# Nanobody swaps against a pyridoxamine 5'-phosphate oxidase domain protein

An arginine reaches out from a helix beside a stretch of β-strands on the target, a pyridoxamine 5'-phosphate oxidase N-terminal domain-containing protein from Actinomycetota. The binder is a 116-residue nanobody. All structures and effects here come from comparing computed models, not from measurement.

Target, possibly one domain of the protein: MWIIVDGGQVVFNTGRDTPKGRALARDSRVVICVDDPHPPYSFVQVQGVASLTDDSPELLDIATRIARRYMGAERAEEFGRRNAVPGELVVRVRPTKVIAGFDISG

Starting nanobody: EVQLVESGGGLVQAGGSLRLSCAASGSISSIFVMGWYRQAPGKQRVVVASILSDDVPFYSNSVKGRFTISRDNAKNTVYLQMNSLKPEDTAVYYCWLITVDLPAYWGQGTQVTVSS

Folding the sequences together gives this model.
Amino acid sequence: MWIIVDGGQVVFNTGRDTPKGRALARDSRVVICVDDPHPPYSFVQVQGVASLTDDSPELLDIATRIARRYMGAERAEEFGRRNAVPGELVVRVRPTKVIAGFDISG
Amino acid sequence: EVQLVESGGGLVQAGGSLRLSCAASGSISSIFVMGWYRQAPGKQRVVVASILSDDVPFYSNSVKGRFTISRDNAKNTVYLQMNSLKPEDTAVYYCWLITVDLPAYWGQGTQVTVSS
Repeated sequence: MWIIVDGGQVVFNTGRDTPKGRALARDSRVVICVDDPHPPYSFVQVQGVASLTDDSPELLDIATRIARRYMGAERAEEFGRRNAVPGELVVRVRPTKVIAGFDISG
Repeated sequence: EVQLVESGGGLVQAGGSLRLSCAASGSISSIFVMGWYRQAPGKQRVVVASILSDDVPFYSNSVKGRFTISRDNAKNTVYLQMNSLKPEDTAVYYCWLITVDLPAYWGQGTQVTVSS
């Protein structure tokens, strides 16, 4: 799942009528896990409360910023527009607990 | 690119207190999470505490109520106030951080020794 961190919140977009979108509409409590696949392997688990907004300018802005992070500046606008489609929601997760660390084998 | 410098470790008697500091320097994107882990002699590393950019902390059960994590975002510095220290808190304490781009960085460690 593609995400950004904005104003201390974890932000992503998801479709209103997807399993994830419907689950978040029923229960705003969420757990997000983000892993670094490179050594030393690290992880972030964010527990928090989601808020959903249906606002087309914000969706385009967020989707473009997410695309910049994963695809780079030159492709950000292309992928932002591709992902900012009708039926997508902006999800903002206010963290209540964060667990982070890295793999220590030994 | 990113350097973490830990300080504040040392020798202390049981029941005493220490304050650890860790300053991040270099080419740093915004910091998402900072924290501490420790490794006791002959043991695996364990997470001690972490803190978000908006100062929301997490503590392992073994340190809850005794340790306090805090951060100074202007200085890119995290602190660990360790009160009511016990011999079982003896370990090398490492700071770490995760940036908004999600690479992790860690320090060289600082020794904390608690004598009975």

Numbering is sequential along each chain and follows no antibody scheme. Every swap is in the binder and is made on the best design so far, initially the starting sequence.

## Design 1: V33I/S50P/L52F/S53D

One swap falls in CDR1 and three in CDR2. The starting nanobody cannot be placed reliably on the target, so the old residues' partners are unknown. The modelled interaction gets weaker. Placement stays uncertain, and no single swap can be blamed.

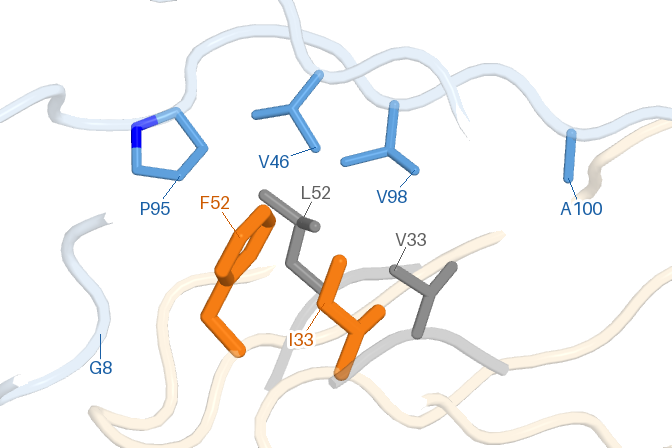
L52F and V33I near target G8, V46, P95 and V98, with old side chains gray, new ones orange and target residues blue. Throughout, dashed lines are the polar contacts of just the one model drawn; some don't hold up in repeat predictions, and the text doesn't count them.

## Design 2: V100T

CDR3 V100, with no known partner, trades a methyl for a hydroxyl. No real change is expected, and valine stays. The binding mode is still unresolved, though the similar shapes may explain the tie.

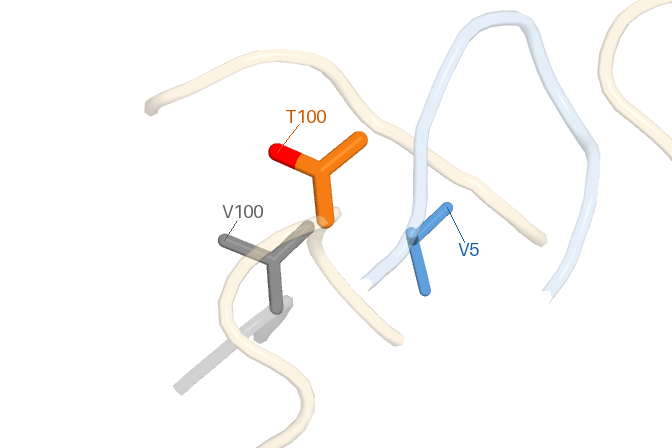
V100T beside target V5.

## Design 3: S53R

A long, positive arginine replaces CDR2 S53, whose contacts are undefined. The modelled interaction holds level, so serine remains. There is no dependable geometry to explain why.

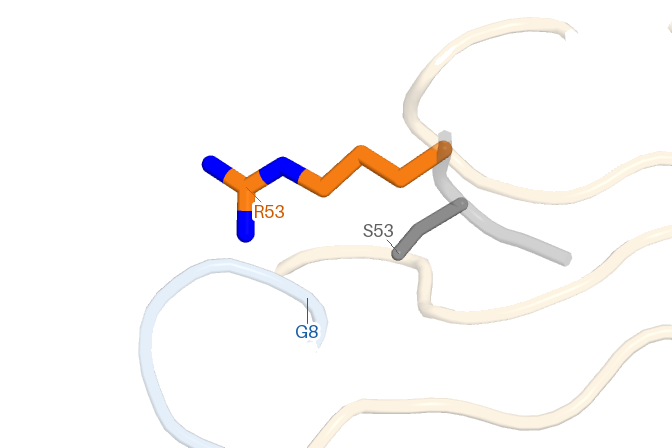
S53R beside target G8.

## Design 4: L52W

CDR2 L52, also without assigned contacts, becomes tryptophan. This is expected to hurt. The large ring may be hard to accommodate, but the complex is too uncertain to show it.

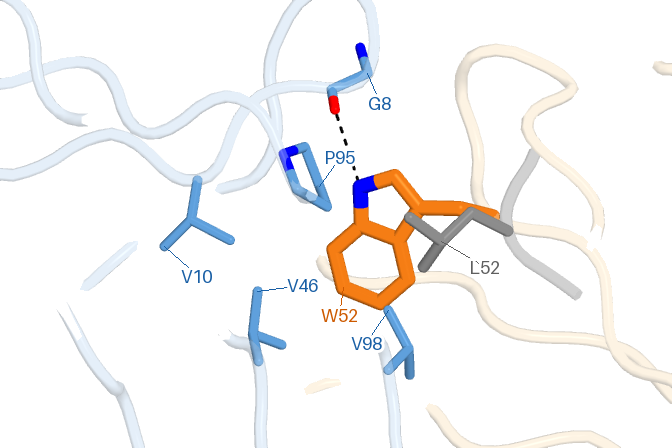
L52W among target G8, V10, V46, P95 and V98.

## Design 5: L102Y

Tyrosine replaces CDR3 L102, whose neighbours on the target are unknown. The result is a weaker modelled interaction. With docking unsettled, a poor fit for the rigid, hydroxyl-tipped ring is only a guess.

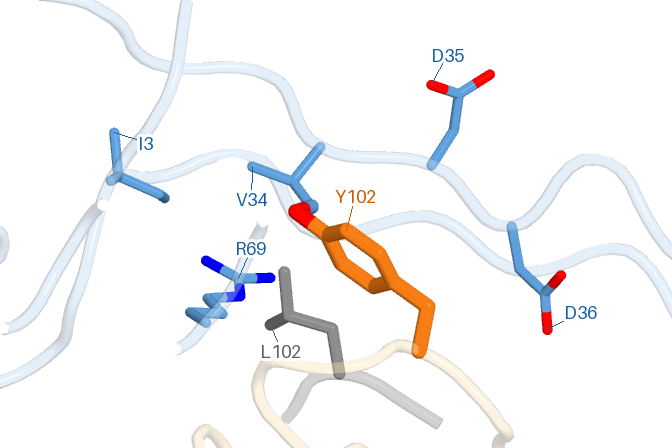
L102Y near target I3, V34, D36 and R69.

## Design 6: F32I

CDR1 F32, with no established contacts, gives up its ring for a branched chain. The swap is expected to hurt, leaving the start as the best design so far. No trustworthy contacts emerge, but since both residues are nonpolar, size or shape probably matters.

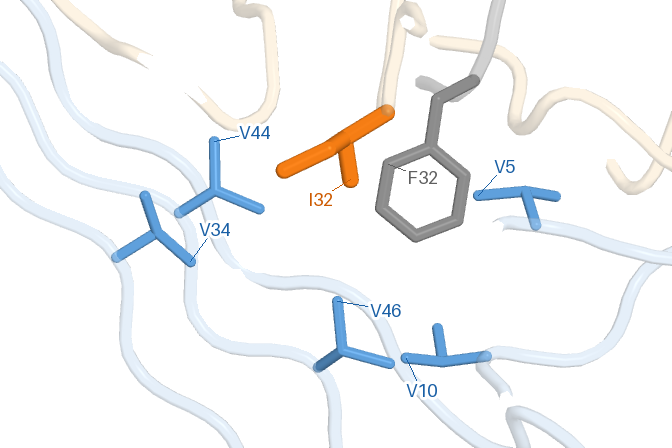
F32I among target V5, V10, V34, V44 and V46.

## Design 7: A104L

CDR3 A104, whose partners are likewise unknown, grows into leucine. The modelled interaction gets stronger, and A104L is carried forward. The nanobody now takes a well-defined position, with L104 against target A100. The longer side chain plausibly buries nonpolar surface that alanine cannot reach.

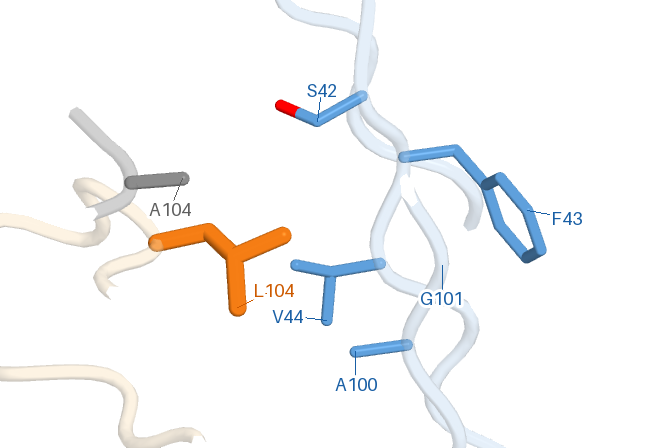
A104L near target S42, F43, V44 and A100.

## Design 8: L104I

L104, resting on target A100, becomes its isomer. The expected effect is neutral, and leucine stays. I104 lies against target S42, F43 and V44, suggesting that either branching pattern supplies enough hydrocarbon for this patch.

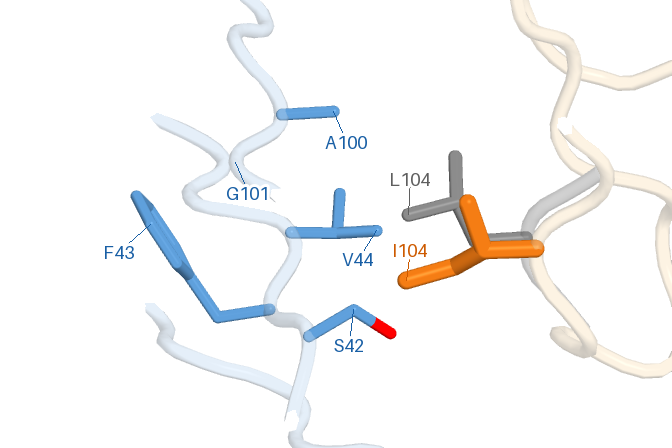
L104I near target S42, F43, V44 and A100.

## Design 9: F32Q/S53T/W96L/L102Y

In the best design so far, F32 nestles among target V5, G8, V10 and P95, while S53 grazes target G8. In CDR3, W96 covers target V98, I99 and A100, and L102 meets target I3, V5 and R69. Together the swaps are expected to hurt badly, and the binder loses its defined placement. Removing two aromatic rings from largely nonpolar patches is a likely cause, although L102Y, unfavourable alone earlier, may share the blame.

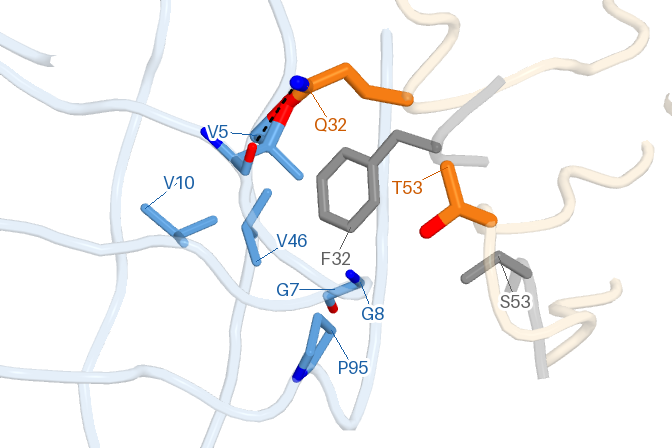
F32Q and S53T near target V5, G8, V10 and P95.

## Design 10: V100T

Threonine is tried on the A104L background, where V100 touches target V5. The modelled interaction is essentially unchanged, so valine is retained. T100 keeps that contact, and binder F58 picks up target I99. A small branched side chain seems sufficient, with or without a hydroxyl.

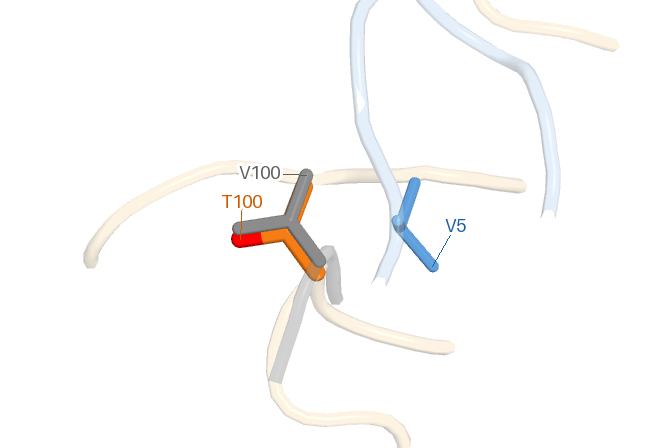
V100T next to target V5.

## Design 11: F58G

CDR2 F58, which leans on target K97, loses its side chain. This is expected neither to help nor to hurt, and is not kept. G58 has no lasting contact, binder S50 loses its hydrogen bond to the backbone of target V98, and binder L52 gains target T96. Either the ring contributes little or the rearrangement compensates.

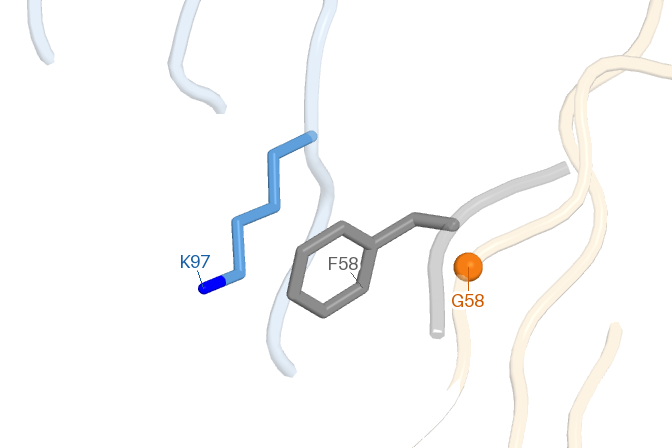
F58G beside target K97.

## Design 12: S53L/I98V/D101E/L104Y

S53 skims target G8. In CDR3, I98 touches target V44, the D101 backbone hydrogen-bonds to target R69, and L104 sits on target A100. The modelled interaction gets much weaker, and no reliable arrangement remains. Tyrosine may be too bulky where leucine and isoleucine fit, but the four effects cannot be separated.

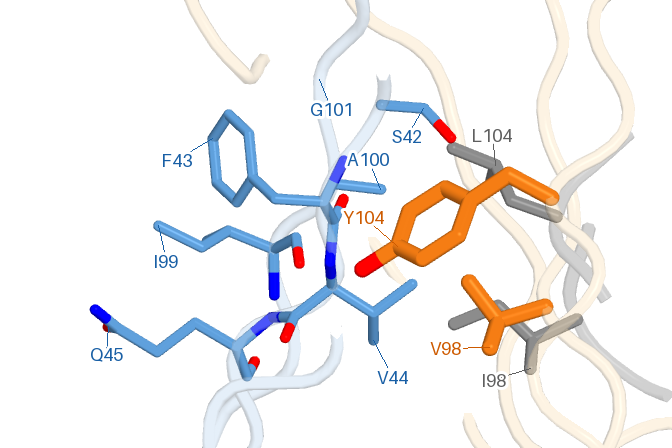
L104Y and I98V, laid onto the earlier design's pose, near target S42, F43, V44 and A100.

## Design 13: S53A

S53, only brushing target G8, loses its hydroxyl. Little difference is expected, and serine stays. A53 makes no persistent contact, consistent with a position on the rim of the interface.

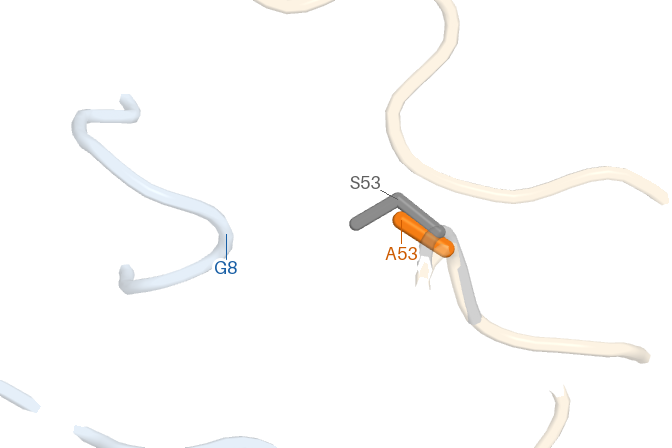
S53A beside target G8.

## Design 14: L52V/P57A/F58L/I98L

L52 contacts target P95 and V98, F58 target K97, and I98 target V44, while CDR2 P57 has no regular partner. The combination is expected to help, and all four swaps are carried forward.

V52 now meets target G8 and P95, L58 target T96 and K97, and L98 still target V44. A57 stays unengaged. Binder L102 gains target V34, while binder S50 loses its hydrogen bond to target V98. Smaller CDR2 side chains may let the nanobody settle better against the strands, but no one swap can take the credit.

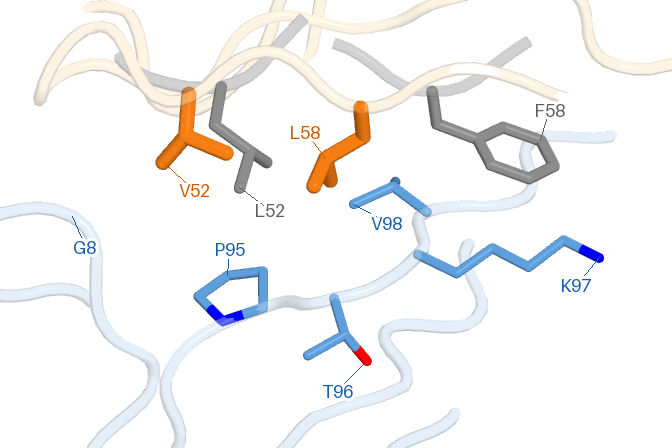
L52V and F58L near target G8, P95, T96 and K97.

## Design 15: V33I

CDR1 V33, lying on target V98, gains a carbon. A stronger modelled interaction makes this the best design so far.

I33 reaches target V46 instead. Binder V47, S50 and D54 gain target A100, V98 and G8, respectively. Meanwhile binder W96 and L104 leave target A100, and binder L98 leaves target V44. The benefit may come both from reaching a nonpolar neighbour and from this wider repacking.

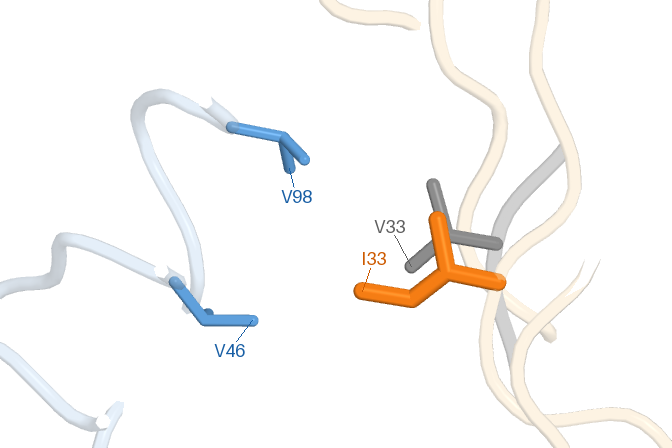
V33I with target V46 and V98.

## Design 16: P103R

CDR3 P103, which has no sustained contact with the target, becomes arginine. The swap is expected to help and is kept.

R103 finds no stable partner either, so direct contacts do not explain the gain. Binder framework Y37 now lies against target A100 and G101 and hydrogen-bonds to the backbone of target F102, while binder R45 loses its bond to that backbone. Releasing proline's constraint on the loop may allow the framework to reseat.

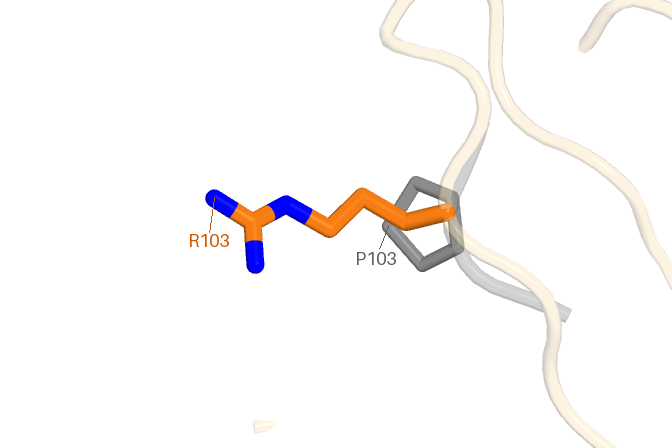
P103R, with no target residue near enough to draw.

## Design 17: S53D/L58Y/L98Q/L104I

S53 lightly touches target G8, and L58 now rests on target P95 and T96. L98 meets target V34, and L104 spans target S42, F43 and V44. The modelled interaction gets far weaker, and the set is dropped.

D53 still grazes target G8, Y58 shifts to target K97 and I99, and Q98 to target V44. I104 keeps leucine's partners and adds target D36, including a backbone hydrogen bond. Binder I33 slips from target V46 back to V98, binder V47 leaves target V98, and binder Y37 loses its hydrogen bond. Binder S50 regains its bond to target V98, and binder R45 touches target F102. Placing polar glutamine among valines may be costly, as may undoing recent contacts, but neither cause is isolated.

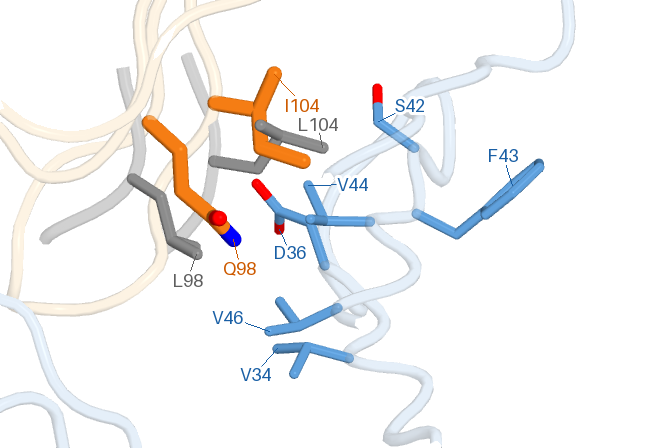
L104I and L98Q near target V34, D36, S42, F43 and V44.

## The resulting nanobody

Design 16 is the overall best, carrying V33I/L52V/P57A/F58L/I98L/P103R/A104L. Its modelled interaction is far stronger than the start's, and its interface is predicted with confidence.

Final sequence: EVQLVESGGGLVQAGGSLRLSCAASGSISSIFIMGWYRQAPGKQRVVVASIVSDDVALYSNSVKGRFTISRDNAKNTVYLQMNSLKPEDTAVYYCWLLTVDLRLYWGQGTQVTVSS

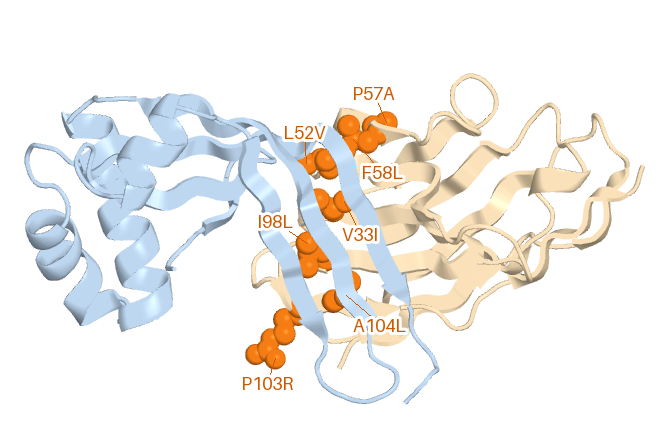
The whole final complex, with the target pale blue, the binder pale orange and side chains that differ from the start as orange spheres.

## What this target wants from a binder

The predictions favor well-sized nonpolar side chains across the target's valine-rich strands. Single swaps support leucine or isoleucine at binder 104, over target S42 to V44, and isoleucine at binder 33, against target V46. They also support keeping binder F32 on target V5 and V10, and binder L102 on target I3 and V34. The aliphatic binder residues V52, L58 and L98 are favored only as a group, together with A57.

Binder aromatics extend the modelled interface: W96 covers target V44 and V98, while Y37, Y94 and W106 gather around target F102. The polar links are hydrogen bonds from binder Y37 to the target F102 backbone and from binder W106 to target S42, plus a salt bridge and backbone hydrogen bond from binder D101 to target R69. None of these residues is tested alone.

On the binder, arginine is preferred to proline at 103 despite lacking a partner, while single swaps at 53, 58 and 100 change little. The predictions disfavor tryptophan at 52, tyrosine at 102 and loss of the ring at 32. More tentatively, they warn against combinations that shrink W96, make 98 polar or put tyrosine at 104.